The target is 8-oxo-dGTP diphosphatase from Corynebacterium.

Target sequence: MKAGFTVSYTSYLPVVGGAIIRDNDGTIEVLCAQRGPGRAMSGYWEFPGGKVEPGETEEEALARELFEELDISVEVRSHVATTPYSYDFGDISLSVYVCTIEEGEPTRSEHQSLEWVPVADLSDLRWAPADIPAMEKLRDTLTS

Starting nanobody, numbered sequentially along its chain: EVQLVESGGGLVQAGGSLRLSCVASGILTDNDLMAWYRQPPGNERDWVATIFQRATSYADSVKGRFTVSRDNAKNTLYLQMNSLEPEDTATYYCWDLTDDIWGQGTLVTVSS

The two are predicted to dock like this:
Amino acid sequence: MKAGFTVSYTSYLPVVGGAIIRDNDGTIEVLCAQRGPGRAMSGYWEFPGGKVEPGETEEEALARELFEELDISVEVRSHVATTPYSYDFGDISLSVYVCTIEEGEPTRSEHQSLEWVPVADLSDLRWAPADIPAMEKLRDTLTS
Amino acid sequence: EVQLVESGGGLVQAGGSLRLSCVASGILTDNDLMAWYRQPPGNERDWVATIFQRATSYADSVKGRFTVSRDNAKNTLYLQMNSLEPEDTATYYCWDLTDDIWGQGTLVTVSS
């Protein structure tokens, strides 16, 4: 049984996501992850990440989740957006941060797919609703 | 904390060129995502150009005329602006997205 009693002060579960960027031969790309079978919103795209555990900062949680899910070490940089969203299965507060890879190459383990997507093409994916505001802000910040 | 200081703005005739500089007080690396924005008089800030490592991107209105570059040894971001038009008149800001820090801006006025 997970420690559900640790969500005592907010109506929203804190979740973090990483906007992991790279230079691919002169094009800025973002690592996008497709939610796997059996998860809520299966098949929708998201920024990889996960829940913030008791005692963690958002930065700590994000670095931990990305290492667990993708086998990479990242530097967590600037905040993009925090989006409260109400799904049928629960309310979340998604905080997205720009990340750069310090070590490793992303390895798919928990997601259905991983794709490096040029920033200009981010809106071509079917994003989970909570991820859309951060995706749009990142796209607008990095392109016209 | 890192500070950014833009310079190189001024009055220039249409068709002319300027090079803007943005000097950072801290160390810049290829992992710092940097951008130029501009704010025309009475308008919102508009994105101009972005640089990350070797990747660059540009707003459609400036493609082919403006070039962003970076010299990490000098902790300086540059914007080379050629074939300037009166519509390029604005205060130009550099932005370190990585640290979410803006410079003070430098005014560019392009006369017809």
């Amino acid at each position: 049984m997970k420690a559900g009693f640790t969500v005592s002060y907010t109506s929203y579960l804190p979740v973090v996501g990483g906007a992991i960027i790279r230079d691919n031969d002169g094009t800025i790309e973002v690592l996008c992850a497709q939610r796997g079978p059996g998860r809520a919103m299966s098949g929708y795209w998201e920024f990889p990440g996960g829940k913030v555990e008791p005692g963690e900062t958002e930065e700590e949680a994000l670095a931990r989740e990305l290492f667990e899910e993708l086998d990479i070490s990242v530097e967590v940089r600037s905040h993009v957006a925090t989006t409260p969203y109400s799904y049928d299965f629960g309310d979340i507060s998604l905080s997205v941060y720009v990340c750069t890879i310090e070590e490793g190459e992303p390895t798919r383990s928990e997601h259905q797919s991983l794709e490096w997507v040029p920033v200009a093409d981010l809106s071509d994916l079917r994003w989970a609703p909570a991820d859309i505001p951060a995706m749009e802000k990142l796209r607008d910040t990095l392109t016209s | 904390e890192v500070q950014l200081v833009e310079s190189g703005g001024g009055l220039v005739q249409a068709g002319g060129s300027l090079r803007l500089s943005c000097v950072a007080s801290g160390i810049l690396t290829d992992n710092d995502l940097m951008a130029w924005y501009r704010q025309p008089p009475g308008n919102e800030r508009d994105w101009v150009a972005t640089i990350f490592q070797r990747a660059t991107s540009y707003a459609d209105s400036v493609k082919g005329r403006f070039t962003v570059s970076r010299d990490n040894a000098k902790n300086t971001l540059y914007l080379q602006m050629n074939s300037l038009e009166p519509e390029d008149t604005a205060t130009y800001y550099c932005w370190d997205l990585t640290d979410d820090i803006w410079g003070q801006g430098t005014l560019v006025t392009v006369s017809s």

All structures and binding outcomes here are computed predictions, not measurements.

## Round 1: L97I+T98S

The predicted binding call for L97I+T98S is a gain over the starting design. Both CDR3 positions keep their contacts: Ile97 rests against target Thr141, Ser98 against target Arg77, and their backbones hydrogen-bond to target Ser78. Ser98 adds further bonding to Ser78, and binder Thr50 now meets target Ile28. Either substitution could be responsible, and both are carried forward.

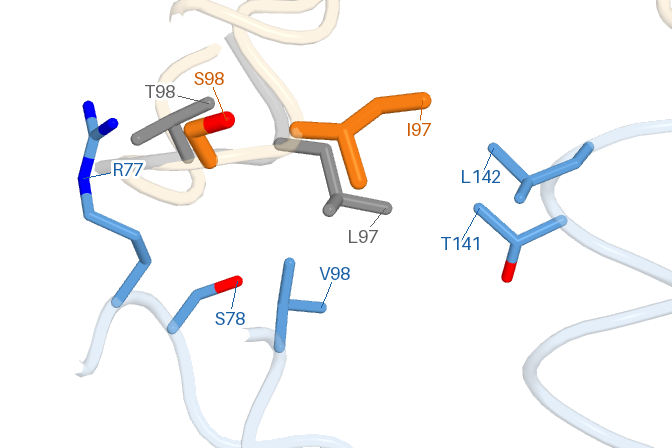
L97I+T98S near target Arg77, Ser78 and Thr141, with old side chains gray, new ones orange and target residues blue. The close-ups each come from a single predicted structure, whose polar contacts are dashed; some don't hold up in repeat predictions, and the text doesn't count them.

## Round 2: A55Y

The A55Y variant's predicted binding is far weaker than that of the best design so far. In CDR2, Ala55 nestles among target Asp23, Gly26, Thr27 and Ile28, its backbone hydrogen-bonded to Asp23. The variant cannot be placed reliably on the target, probably because a ring will not fit where a methyl group sits.

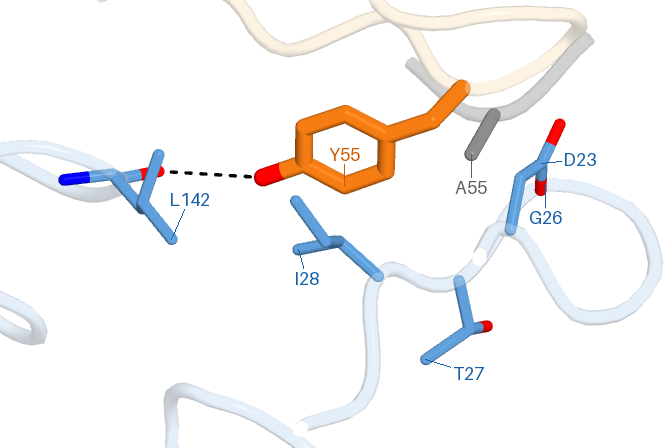
A55Y beside target Asp23, Gly26, Thr27 and Ile28.

## Round 3: R54L+D99A

The modelled affinity conferred by R54L+D99A falls far behind that of the best design so far. Beforehand, binder Arg54 bonds through its backbone to target Asp23, and binder Asp99 forms a salt bridge with target Arg77. Afterward, no dependable complex emerges. Both substitutions remove a charge that complements the nearby target, so either could be costly.

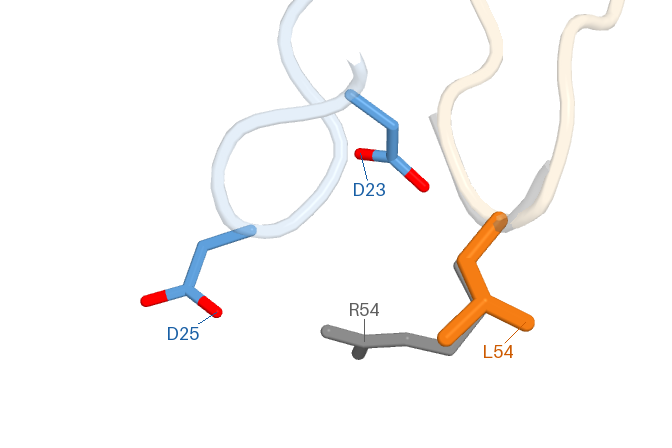
R54L near target Asp23 and Asp25.

## Round 4: I97V

After I97V, the binder is expected to hold the target more loosely than the best design so far does. Val97 keeps the backbone hydrogen bond to target Ser78 but loses contact with target Thr141. Valine is one carbon smaller than isoleucine and apparently falls short of that helix.

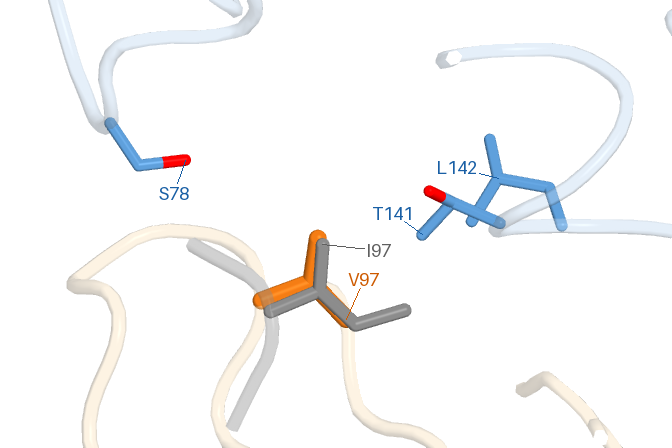
I97V with target Ser78, Thr141 and Leu142.

## Round 5: N31E

When N31E is introduced into the best design so far, predicted binding declines. Asn31, in CDR1, hydrogen-bonds through its backbone to target Arg77, whereas the variant's placement is uncertain. Glutamate could offer the same backbone bond, so this contact does not explain the loss.

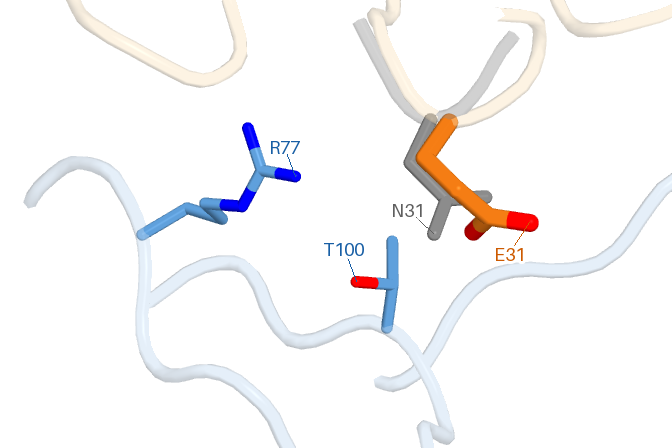
N31E near target Arg77 and Thr100.

## Round 6: F52S+A55R

For F52S+A55R, the computed result is a large loss against the best design so far. Binder Phe52 lies across target strand residues Ile21, Arg22, Asp23, Ile28 and Thr100, near the snug site of binder Ala55. The variant finds no convincing position. Serine plausibly leaves a gap while arginine crowds its site, though their effects cannot be separated.

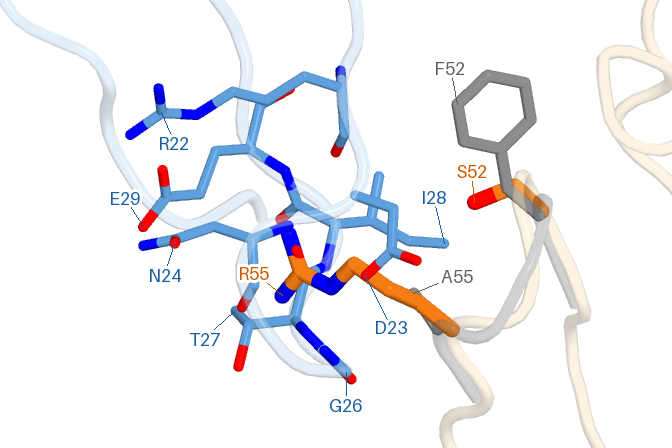
F52S+A55R laid onto the earlier design's pose, near target Arg22, Asp23, Gly26 and Ile28.

## Round 7: F52L+S98E

Next is F52L+S98E, whose modelled binding is much weaker than that of the best design so far. Its bound arrangement is unresolved. Leucine remains hydrophobic but lacks the flat face that binder Phe52 presents to the target strands. Glutamate might pair with target Arg77, yet could also disturb the hydrogen bonds between binder Ser98 and target Ser78.

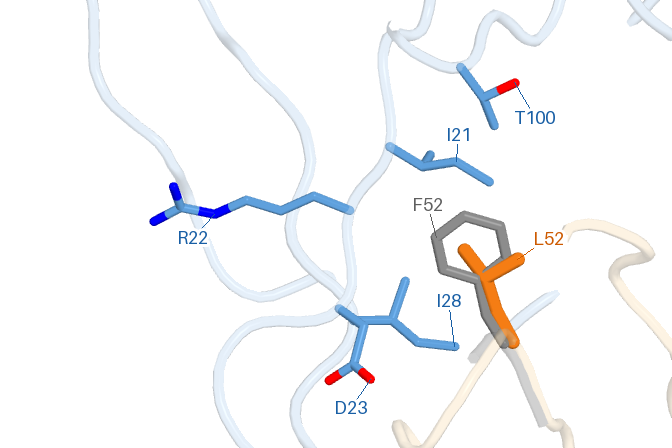
F52L among target Ile21, Arg22, Asp23, Ile28 and Thr100.

## Round 8: F52G+R54K

The affinity predicted for F52G+R54K trails that of the best design so far by a wide margin. Lysine preserves the charge of binder Arg54, which contacts target Asp23 through its backbone, while glycine removes the whole Phe52 side chain. The missing ring is the likelier cause, but there is no trustworthy structure to confirm this.

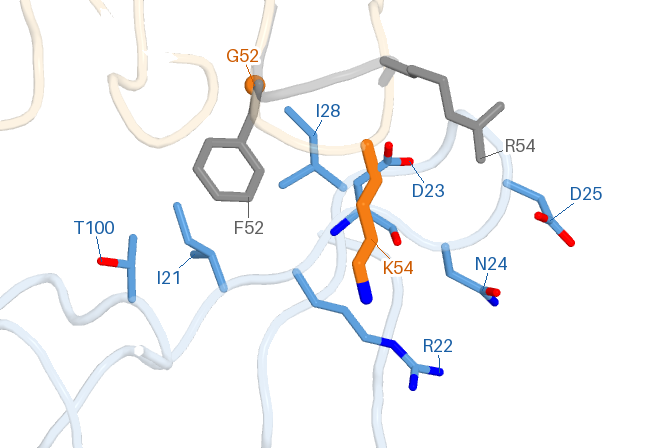
F52G+R54K laid onto the earlier design's pose, near target Ile21, Asp23 and Ile28.

## Round 9: F52M+S98R

With F52M+S98R, the binder's predicted grip is far looser than that of the best design so far. No reliable binding mode appears. Flexible methionine may be a poor replacement for the ring, and binder Arg98 would bring positive charge beside target Arg77. Every Phe52 replacement so far has had a companion substitution, so the ring's importance remains an inference.

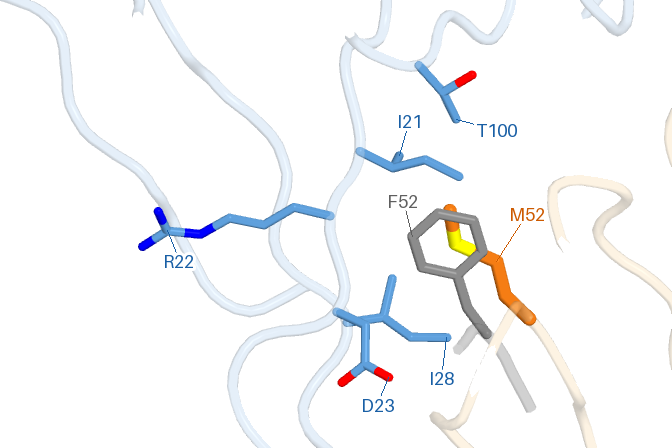
F52M facing target Ile21, Arg22, Asp23, Ile28 and Thr100.

## Round 10: D32E+Q53N

When D32E+Q53N enters the best design so far, computed binding improves. In CDR1, the longer Glu32 preserves the salt bridge to target Arg77. In CDR2, the shorter Asn53 stays against target Asp23 and gains a hydrogen bond to it. That bond may explain the gain, although neither substitution is tested alone. Binder Asn31 loses its backbone bond to Arg77. Both substitutions are carried forward.

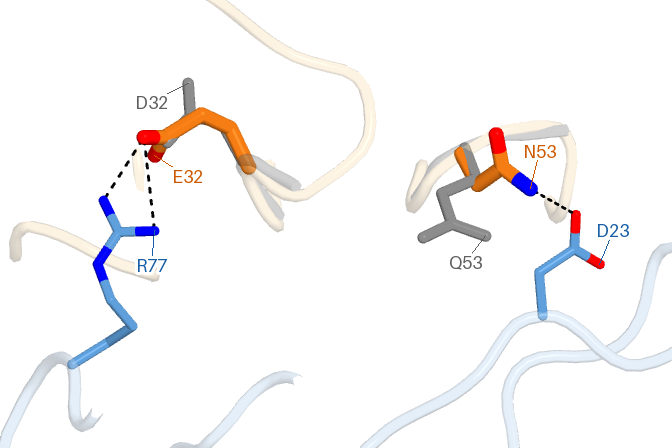
D32E+Q53N with target Asp23 and Arg77.

## Round 11: N53E+S57R

The binding prediction for N53E+S57R is a large loss relative to the best design so far. Glutamate replaces the amide that bonds to target Asp23 with a charge likely to repel it. Binder Ser57 only grazes target Ile28 and Leu142, hydrophobic neighbours that may suit arginine poorly. With the variant's position in doubt, both explanations are tentative.

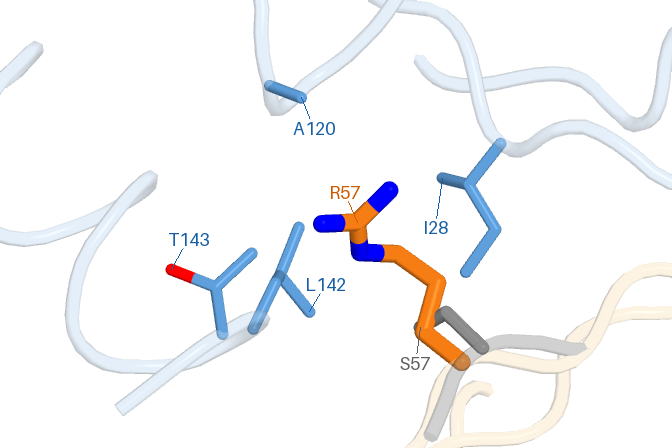
S57R near target Ile28, Leu142 and Thr143.

## Round 12: S57P+S98K

The S57P+S98K variant is predicted to bind far more weakly than the best design so far. It has no well-defined placement. Binder Ser57 has little contact to lose, but proline could distort the CDR2 backbone. Lysine replaces the small, hydrogen-bonded Ser98 with a long side chain that target Arg77 may repel.

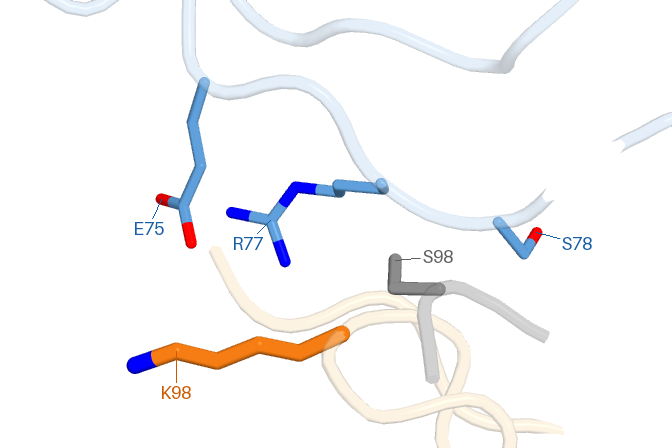
S98K beside target Glu75, Arg77 and Ser78.

## Round 13: N31V+I97L

The computed affinity of N31V+I97L lies far below that of the best design so far. Binder Asn31 now rests on target Thr100 and binder Ile97 on target Thr141, but the variant's contacts cannot be read reliably. Leu97 reaches Thr141 in the starting design, so its return does not readily explain so large a drop. Val31 or the combination may contribute.

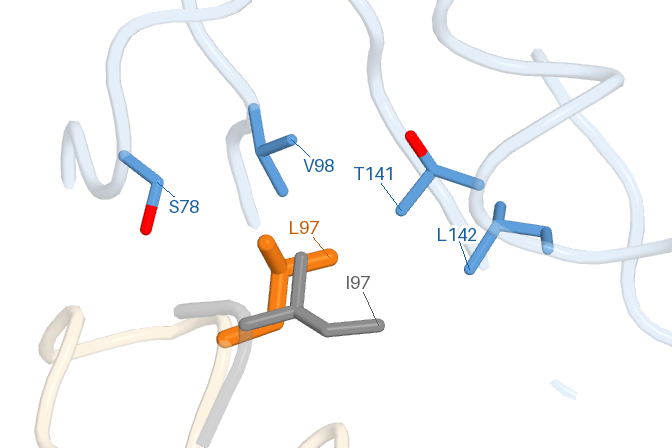
I97L among target Ser78, Val98, Thr141 and Leu142.

## Round 14: T50L

After T50L, the modelled hold on the target is much looser than that of the best design so far. Thr50, in CDR2, touches target Ile28 and hydrogen-bonds to the backbone of target Leu142. Leucine touches both residues but has no hydroxyl for that bond, suggesting that extra hydrophobic bulk cannot make up for it.

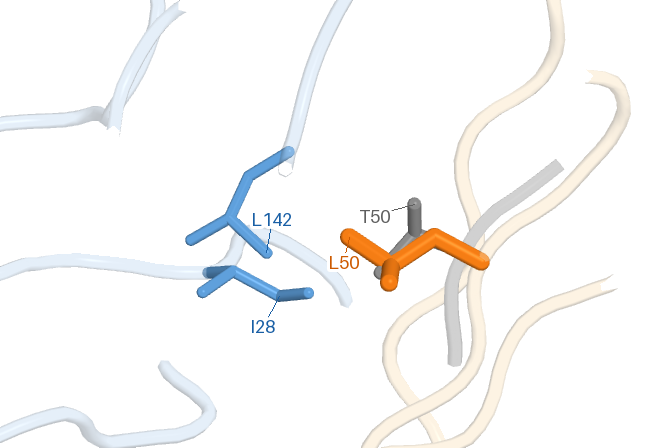
T50L with target Ile28 and Leu142.

## Round 15: S57I

When S57I is introduced into the best design so far, predicted binding improves greatly. Where serine only brushes target Ile28 and Leu142, isoleucine settles against target Ile28 and Thr143, and binder Thr50 gains packing against Leu142. The branched hydrophobic side chain appears to fill space that serine leaves empty. S57I is carried forward.

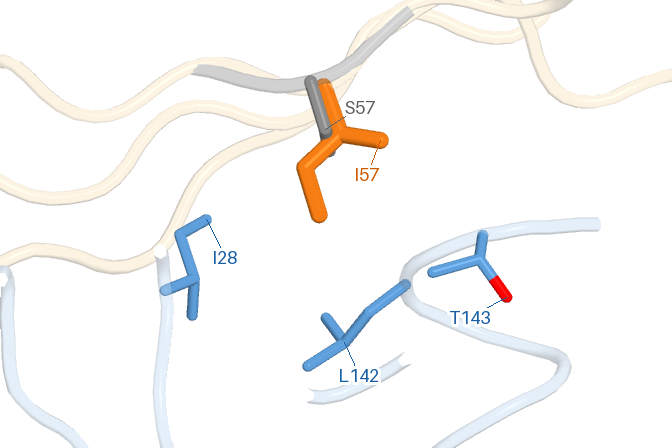
S57I beside target Ile28, Leu142 and Thr143.

## Round 16: N53E+S98L

The predicted call for N53E+S98L is a large loss of binding against the best design so far. Binder Glu53 still touches target Asp23, but trades the hydrogen bond for a close approach of like charges. Binder Leu98 lies against target Arg77 and Val98, while binder positions 97 and 98 lose their bonds to target Ser78.

Elsewhere, binder Tyr37 shifts its hydrogen bond from the backbone of target Thr141 to that of Ser144, and binder Thr50 loses its packing against target Leu142. Repulsion and the lost strand bonding probably both contribute, and neither substitution is kept.

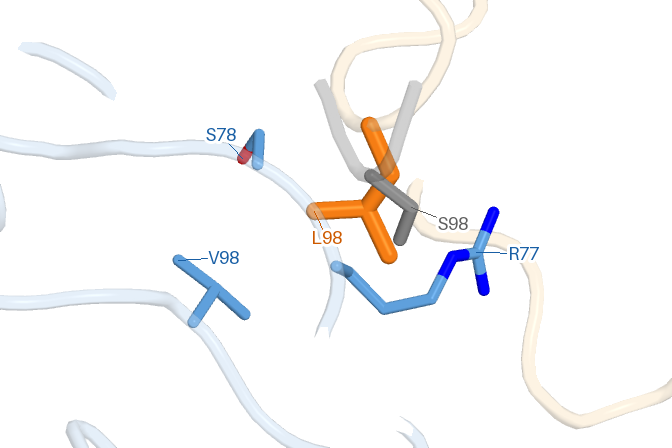
S98L near target Arg77, Ser78 and Val98.

## What this target wants

The best design overall carries D32E+Q53N+S57I+L97I+T98S and is predicted to bind far better than the starting nanobody, with a confidently modelled interface.

Final sequence: EVQLVESGGGLVQAGGSLRLSCVASGILTDNELMAWYRQPPGNERDWVATIFNRATIYADSVKGRFTVSRDNAKNTLYLQMNSLEPEDTATYYCWDISDDIWGQGTLVTVSS

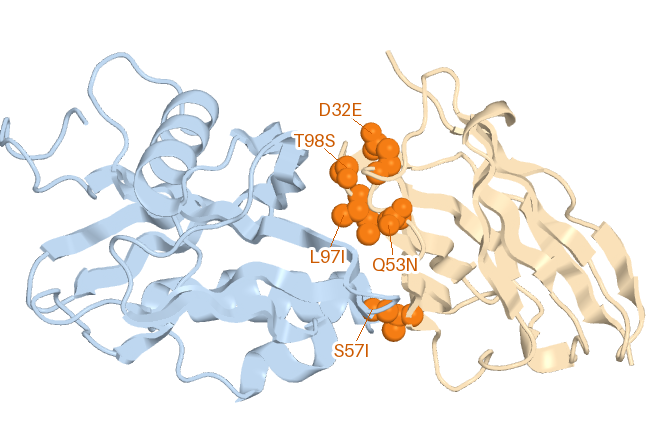
The final complex, with the target pale blue, the binder pale orange and side chains that differ from the start as orange spheres.

Against the target stretch from Ile21 to Ile28, the predictions favor a closely fitted CDR2: a small residue at 55, a branched hydrophobe at 57, and probably an aromatic ring at 52 and a short, neutral hydrogen-bond donor at 53.

Around target Arg77 and Ser78, they favor acidic residues at binder positions 32 and 99, with serine at 98 and its backbone bonds intact. At the target helix, they favor isoleucine at binder position 97 to reach Thr141 and a hydroxyl at 50 for the Leu142 backbone. Binder Leu33, Tyr37, Trp47 and Trp95 also contact this helix but remain untested.

The predictions argue against bulk at binder position 55, shortening Ile97, leucine at 50 and glutamate at 31. On the less certain evidence of paired substitutions, they also favor keeping Phe52, Arg54 and Asp99, and avoiding negative charge at 53 or larger side chains at 98.